The target was a UTRA domain-containing protein from Streptomycetaceae.

Target sequence: MSINVTLAKESFTCGVPTEHESKTLKIGSAVPVIRYTRRHVAEDGRIVEVAFPIVRRGDTTVVEFDIPLD

Starting antibody Fv, numbered sequentially along each chain: VH: DVKLVESGGGLVKPGGSLKLSCAASGFTISDYHMSWVRQTPEKRLEWVAIIFYFDDETYYSDSVKGRFTISRDNAKNTLYLQMSSLKSEDTAMYYCTRLDSLDDSGAGMDYWGQGTSVTVSS VL: DIQMTQSPASLSASVGETVTITCRASGNIRNNLAWYQQKQGKSPQLLVYNANSLEDGVPSRFSGSGSGTQYSLKINSLQPEDFGSYYCQHTYIVRLTFGGGTKLEIK

Here is the predicted structure of the unmutated complex.
Amino acid sequence: MSINVTLAKESFTCGVPTEHESKTLKIGSAVPVIRYTRRHVAEDGRIVEVAFPIVRRGDTTVVEFDIPLD
Amino acid sequence: DVKLVESGGGLVKPGGSLKLSCAASGFTISDYHMSWVRQTPEKRLEWVAIIFYFDDETYYSDSVKGRFTISRDNAKNTLYLQMSSLKSEDTAMYYCTRLDSLDDSGAGMDYWGQGTSVTVSS
Amino acid sequence: DIQMTQSPASLSASVGETVTITCRASGNIRNNLAWYQQKQGKSPQLLVYNANSLEDGVPSRFSGSGSGTQYSLKINSLQPEDFGSYYCQHTYIVRLTFGGGTKLEIK
């Protein structure tokens, strides 16, 4: 493994569930979903790794992370 | 019943172009990741391309990047693979696949079409 | 990229025997592994996802196991319909790769 990853790009998208999402997550069609994706970018700007998206119900999901200062 | 039917394969000269179609029935194509996988004459399976269902992001294997374009028409429930600058190495049986990744612990290609044959002959 | 090394490339066995096919990933794939069966002249069909979960309709004589980089498909009490080719595939990241395949032939 010689990939020099310098950046993780993360995206969160909120939306209306598809029929398949509603059935799989066992939520009603009015309950929003949050769709999360992550990509790793090499030093030269190439996208070298793409994680499969994660989908969660939006009415009870909390996304937290700590960003160190200094 | 879930069904995937590929068409559009054939014989083509190196450098040529071809557009494959995959008609889906029994499910809504925009609800799932859709992918193309090819099987070489040596029987190796090679992933070709994928389109994500919710953001329409597309990804390609290095061997086809810049030459192939995956797309879909949700109104026709049909997946496409536009192939250009074809090479002899692209000779294969091309399968349309459905990929379900909503299960938290992984993904599998749960439905495959019958395949359409592409021969690139010099 | 994560490469998949599958062994053996071919295997002869008799009906009623138990066989095991192995698949090794070049990096940890965290049980994101699928197994496919391809019968002569047909397209592949999903047998196992998530390393050890059977797809609906797959006989219980099939089982998947493993973790990390090492995975196996076991077929107990082979039946005539089990002969064909088998492929593993990681489903860990988008640049998907398949193992080289195992041809299972009747002895």

All structures and binding outcomes here were computed, not measured.

## Round 1

The starting Fv, our first template, received heavy Tyr53Phe/Ser101Gly/Leu102Tyr. Tyr53 had touched target Thr18 and hydrogen-bonded to Glu21, Ser101 made little contact, and Leu102 lay against target His20, Glu21, Thr24 and Val55.

Predicted binding moved downward relative to the template. Tyr102 kept the leucine's partners, but Phe53 lost Thr18 and, lacking a hydroxyl, the hydrogen bond, a plausible cost.

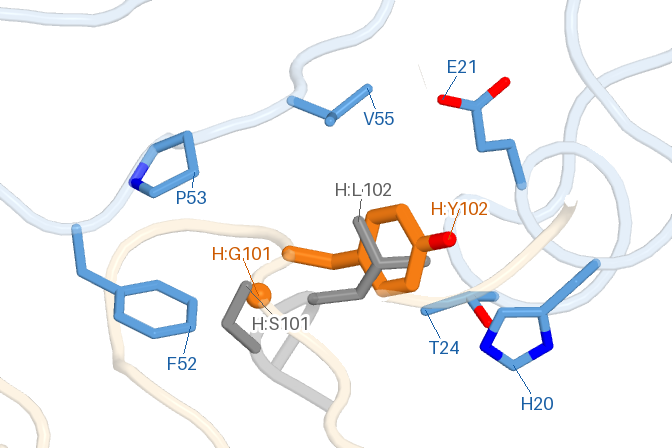
Heavy Leu102Tyr/Ser101Gly near target His20, Glu21, Thr24 and Val55, with old side chains gray, new ones orange and target residues blue. In every panel, a dashed line is a polar contact in that particular model; the text follows the consensus of the predictions, so the two can differ.

## Round 2

Next came heavy Ile50Phe/Asp55Tyr and light Ile93His/Arg95Leu. Ile50 had contacted target Phe52 and Ile93 target Glu49, while Asp55 and Arg95 only grazed the target.

The variant was predicted to bind about as well as the template, which was retained. Tyr55 hydrogen-bonded to target Thr37, and Leu95 met target Val48 and Val50. Losses elsewhere, including heavy Asp104's salt bridge to target Arg56, may have offset these gains.

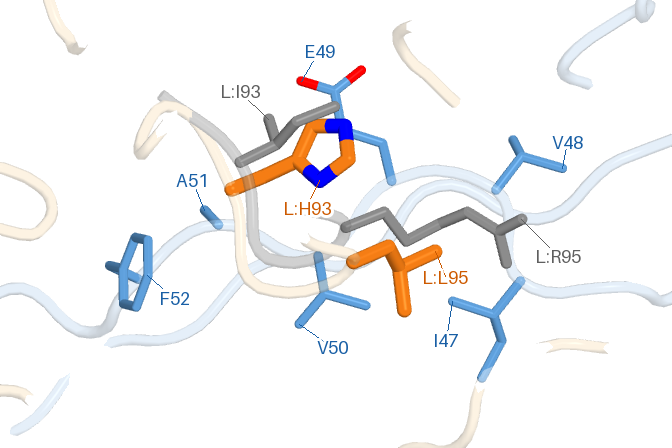
Light Ile93His/Arg95Leu beside target Val48, Glu49 and Val50.

## Round 3

This round combined heavy His33Phe/Phe54Gln/Asp100Gly with light Ile93Gln. On the target, His33 had touched Phe52 and Pro53, Phe54 had covered Arg35, Thr37 and Pro53, Asp100 had hydrogen-bonded to His20, and Ile93 had met Glu49.

Modelled binding appeared diminished. Phe33 kept both partners, but Gln54 lost Thr37, Gly100 lost the hydrogen bond and Gln93 made only glancing contact, probably weakening several patches together.

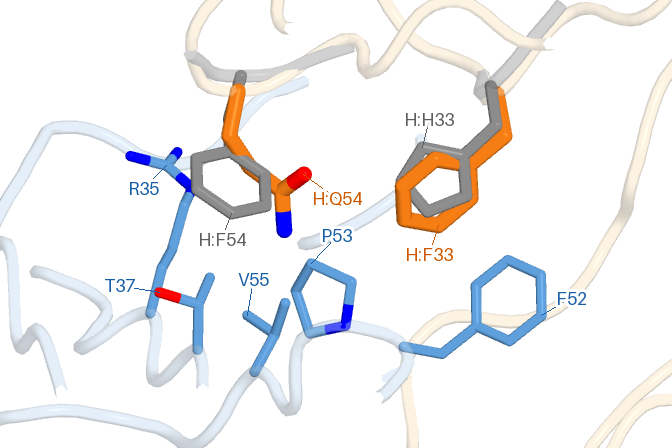
Heavy Phe54Gln/His33Phe with target Arg35, Thr37, Phe52 and Pro53.

## Round 4

Heavy Asp100Glu/Ser101Pro/Asp104Ser and light Ile93Thr changed the contacts with target His20 (Asp100), Arg56 (Asp104) and Glu49 (Ile93), along with the peripheral Ser101.

These substitutions left predicted binding essentially as it was, and the template stayed. Glu100 preserved the hydrogen bond, Pro101 also reached His20, and Thr93 still met Glu49. Ser104 gave up the salt bridge, which thus seemed dispensable here.

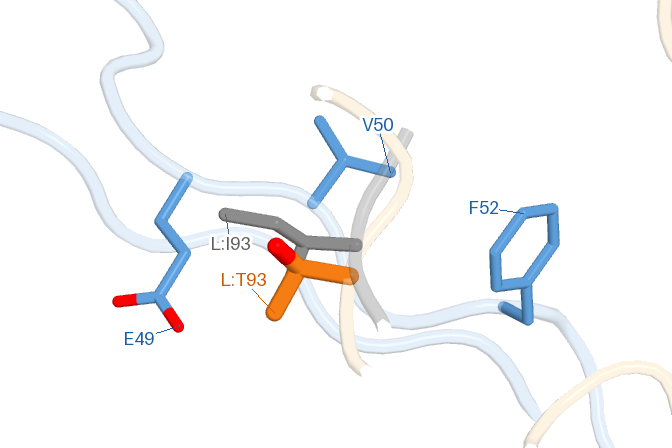
Light Ile93Thr beside target Glu49, Val50 and Phe52.

## Round 5

Heavy Phe52Tyr accompanied light Tyr92Arg/Ile93Val/Leu96Asn. Heavy Phe52 had rested on target Val50, Phe52 and Pro53. Light Ile93 had touched target Glu49 and Leu96 target Phe52, which Tyr92 merely brushed.

In the model, binding fell. Tyr52 kept its partners and Arg92 gained a backbone hydrogen bond to target Phe52, but Val93 left Glu49 and Asn96 disengaged. Replacing leucine with a polar residue beside the target's ring likely hurt.

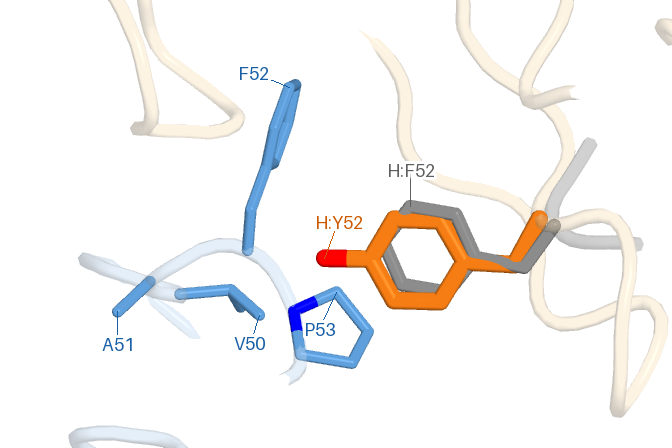
Heavy Phe52Tyr against target Val50, Phe52 and Pro53.

## Round 6

Heavy His33Val/Leu99Trp/Asp100Gln/Leu102Tyr altered two residues on target Phe52 (His33, Leu99) and two on target His20 (Asp100, Leu102).

Against the template, this variant was predicted to bind far worse. Val33 lost target Pro53, while Gln100 and Tyr102 largely withdrew. Trp99 still touched target Phe52, but heavy Phe52 and light Val94 and Leu96 no longer did, suggesting that the bulky indole crowded them out.

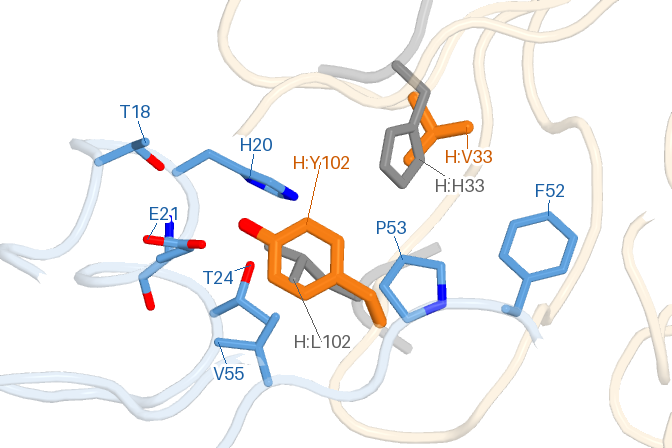
Heavy Leu102Tyr/His33Val with target His20, Glu21, Phe52 and Pro53.

## Round 7

In heavy Tyr32Ser/Phe54Asn/Ser101Tyr, the outgoing Tyr32 had packed against and hydrogen-bonded to target His20. Phe54 had spanned target Arg35, Thr37 and Pro53, and Ser101 had scarcely engaged.

Binding appeared weaker in the prediction. Ser32 lost contact and Asn54 kept only Pro53. Tyr101 reached target Phe52, but apparently could not compensate for two missing rings.

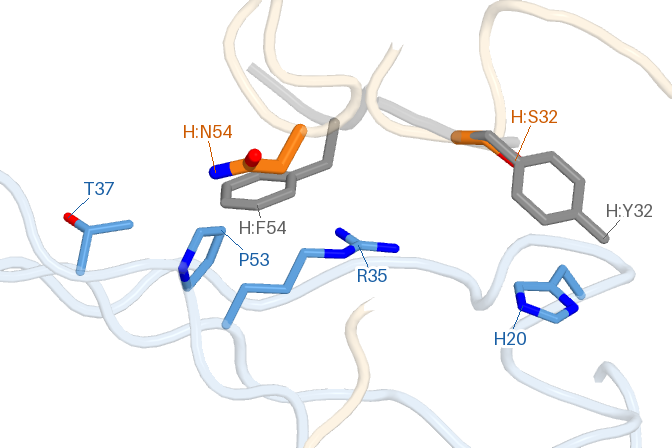
Heavy Phe54Asn/Tyr32Ser with target His20, Arg35, Thr37 and Pro53.

## Round 8

Heavy Asp55Glu/Asp100Tyr/Asp104Asn replaced the aspartates that respectively brushed target Thr37, hydrogen-bonded to His20 and paired with Arg56.

Their computed effect was to weaken binding. Glu55 found a hydrogen bond to target Thr13, but Tyr100 touched His20 without one, and Asn104 lost the salt bridge. Given round 4, the His20 bond was the likelier cost.

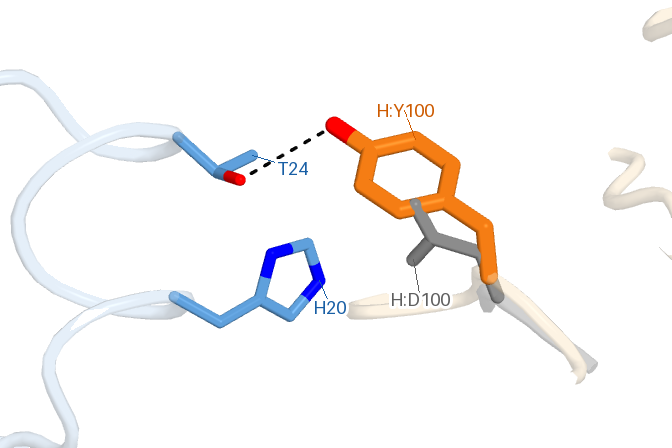
Heavy Asp100Tyr near target His20 and Thr24.

## Round 9

Heavy Asp31Phe/Leu99Phe came with light Leu96Phe. Asp31 had touched target Thr18 and His20, close to the like-charged Glu19, and both leucines had contacted target Phe52.

Predicted binding moved downward. Phe31 removed the charge repulsion but lost His20, and heavy Asp100 stopped packing there too. Both other rings still met target Phe52, though they may have fitted less well than leucine.

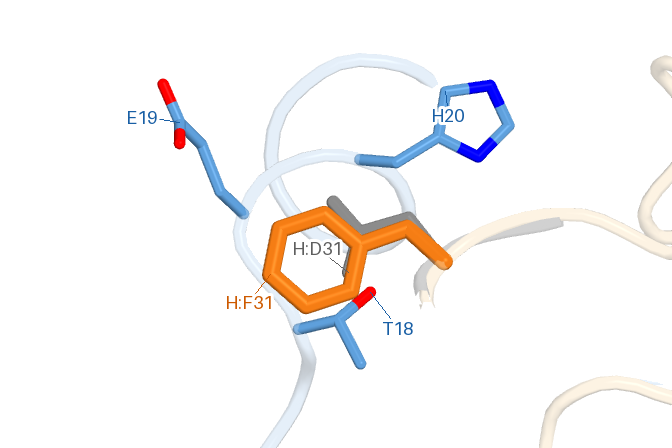
Heavy Asp31Phe beside target Thr18, Glu19 and His20.

## Round 10

Heavy Ile50Trp/Leu99Phe/Asp100Asn enlarged two side chains on target Phe52 and neutralized the aspartate bonded to target His20.

This variant was expected to bind worse than the template. Asn100 kept the hydrogen bond and both rings touched target Phe52, but heavy His33 lost target Pro53 and heavy Phe52 lost target Val50. Crowding seemed a likely explanation.

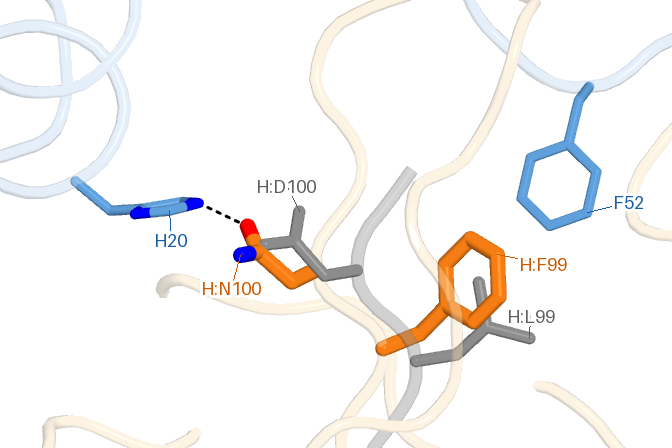
Heavy Asp100Asn/Leu99Phe with target His20 and Phe52.

## Round 11

Heavy His33Leu/Asp100Glu/Asp104Ser revisited the contacts with target Phe52 and Pro53 (His33), His20 (Asp100) and Arg56 (Asp104).

Modelled binding appeared enhanced, and this became the template. Leu33 kept both partners, Glu100 held the hydrogen bond and Ser104 disengaged. Heavy Asp31 gained a hydrogen bond to the His20 backbone, although heavy Ile50 and Phe52 lost some packing. Since Glu100 and Ser104 had appeared in the neutral round 4, Leu33 may have helped by better suiting its nonpolar partners, but it was never tested alone.

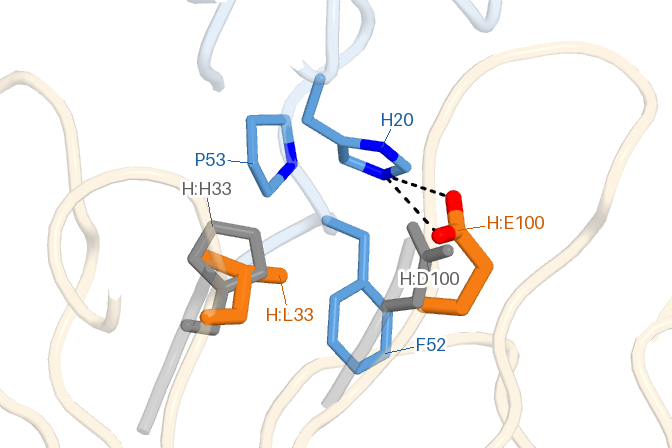
Heavy His33Leu/Asp100Glu with target His20, Phe52 and Pro53.

## Round 12

Heavy Leu33Phe/Asp103Glu joined light Thr91Gly/Ile93Thr. In this template, Leu33 touched target Phe52 and Pro53, Asp103 formed a salt bridge with target Arg56, Thr91 grazed target Phe52, and Ile93 met target Glu49.

The set strengthened predicted binding and was carried forward. Phe33 and Thr93 kept their partners, while Glu103 traded Arg56 for target Thr24. Target Phe52 gained packing from heavy Ile50 and Ser101 and a backbone hydrogen bond from light Tyr92. Gly91 perhaps let the loop settle closer, though no substitution could be credited individually.

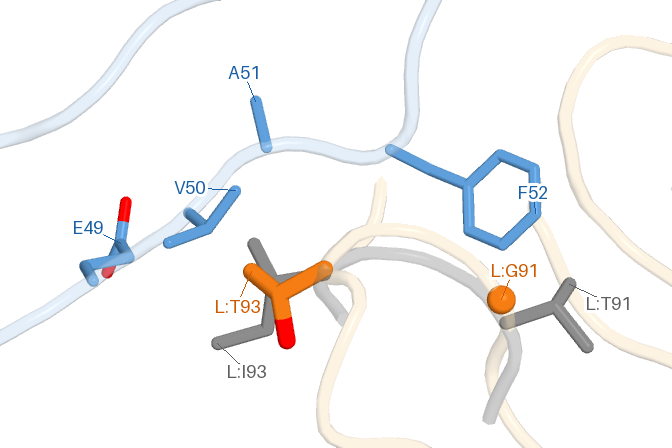
Light Ile93Thr/Thr91Gly along target Glu49, Val50, Ala51 and Phe52.

## Round 13

Heavy Phe52Ser/Phe54Leu/Glu103Asp was paired with light Leu96Pro. Heavy Phe52 and Phe54 had shared target Pro53, with Phe54 also on Arg35. Glu103 had touched target Thr24, and Leu96 target Phe52.

Binding declined in the model. Leu54 kept its partners, but Ser52 and Pro96 lost contact and Asp103 hardly reached Thr24. The missing hydrophobic packing was a likely cause.

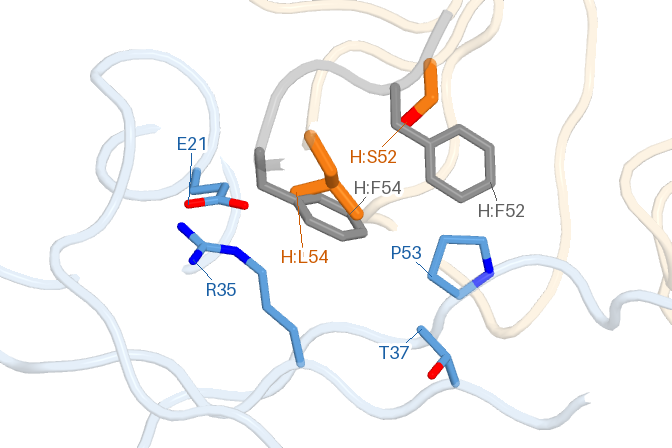
Heavy Phe54Leu/Phe52Ser near target Arg35, Thr37 and Pro53.

## Round 14

Heavy Phe33His/Glu103Asp restored two starting residues facing target Phe52 and Pro53 (position 33) and Thr24 (position 103). Light Asn32Leu/Thr93Asn changed a noncontacting residue and the neighbor of target Glu49.

The variant was predicted to bind worse than the template. His33 kept its partners, Asn93 hydrogen-bonded to Glu49, and heavy Phe52 and Phe54 regained packing. However, Asp103 slipped from Thr24, and the hydrogen bonds from heavy Asp31 and light Tyr92 to the target backbone disappeared, perhaps outweighing those gains.

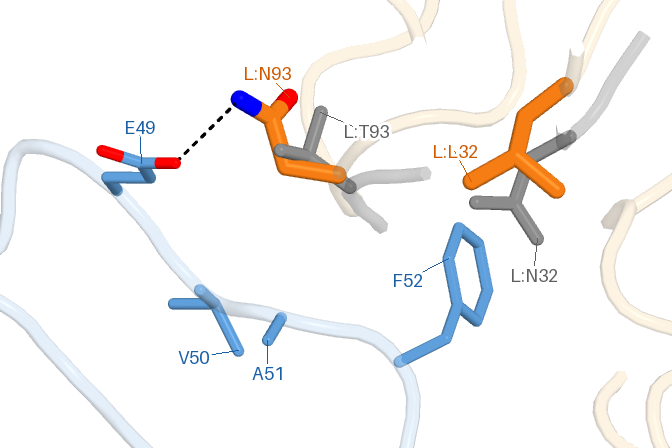
Light Thr93Asn/Asn32Leu with target Glu49, Val50, Ala51 and Phe52.

## Round 15

Heavy Glu103Asp/Ser105Gly came with light Gly91Leu/Thr93Asn. Glu103 had touched target Thr24 and Thr93 target Glu49, while Ser105 and Gly91 made little or no contact.

Computed binding appeared diminished. Asp103 engaged target Arg56 and Asn93 again bonded to Glu49, but Leu91 added no real packing. Heavy Asp31 and Leu102 lost interactions with target His20, as did heavy Ser101 with target Phe52, so these central contacts probably mattered more.

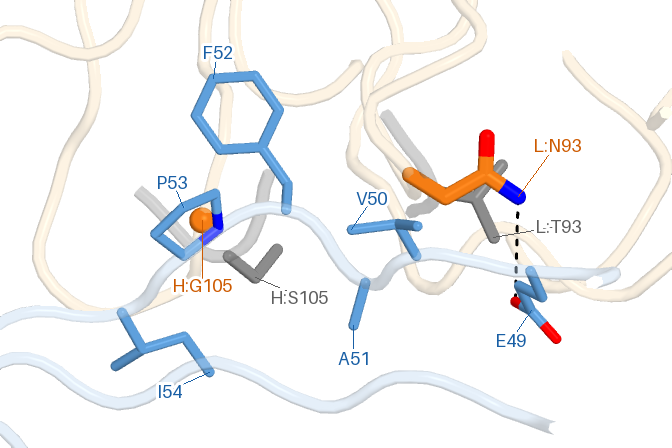
Light Thr93Asn and heavy Ser105Gly near target Glu49, Ala51, Phe52 and Pro53.

## What the target wants

The round 12 design was the best predicted binder, with a moderately confident interface. It differed from the start by heavy His33Phe/Asp100Glu/Asp103Glu/Asp104Ser and light Thr91Gly/Ile93Thr.

Final sequence: VH: DVKLVESGGGLVKPGGSLKLSCAASGFTISDYFMSWVRQTPEKRLEWVAIIFYFDDETYYSDSVKGRFTISRDNAKNTLYLQMSSLKSEDTAMYYCTRLESLESSGAGMDYWGQGTSVTVSS VL: DIQMTQSPASLSASVGETVTITCRASGNIRNNLAWYQQKQGKSPQLLVYNANSLEDGVPSRFSGSGSGTQYSLKINSLQPEDFGSYYCQHGYTVRLTFGGGTKLEIK

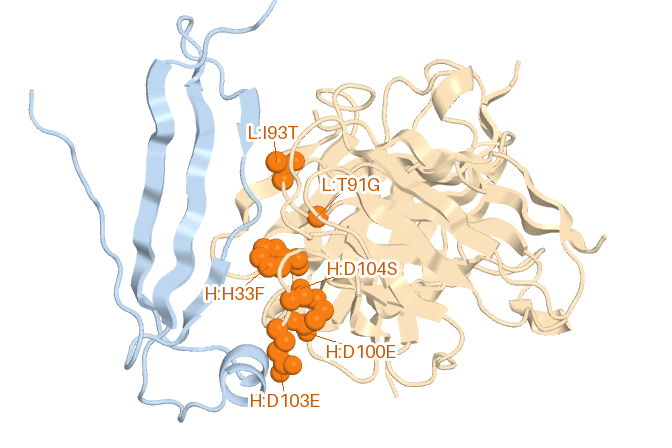
The final complex, with the target pale blue, the binder pale orange and side chains differing from the start as orange spheres.

Substitutions always came in groups, so individual preferences remain inferences. The predictions favored a hydrophobic enclosure around target Phe52 and Pro53: phenylalanine at heavy 33, 52 and 54, with aliphatic residues at heavy 50 and 99 and light 94 and 96. Backbone hydrogen bonds from light 92 and 94 secured target Phe52 and Val50, with room perhaps provided by glycine at light 91.

Around target His20 and Glu21, they favored hydrogen bonding from heavy Asp31, Tyr32, Tyr53 and Glu100, backed by Leu102, with Glu103 reaching target Thr24. A salt bridge to target Arg56 appeared optional.

The changes to avoid, by these predictions, were aromatic residues at heavy 99 or 102, small or polar replacements at heavy 32, 52 and 54 or light 96, and any loss of the hydrogen bond from heavy 100 to target His20.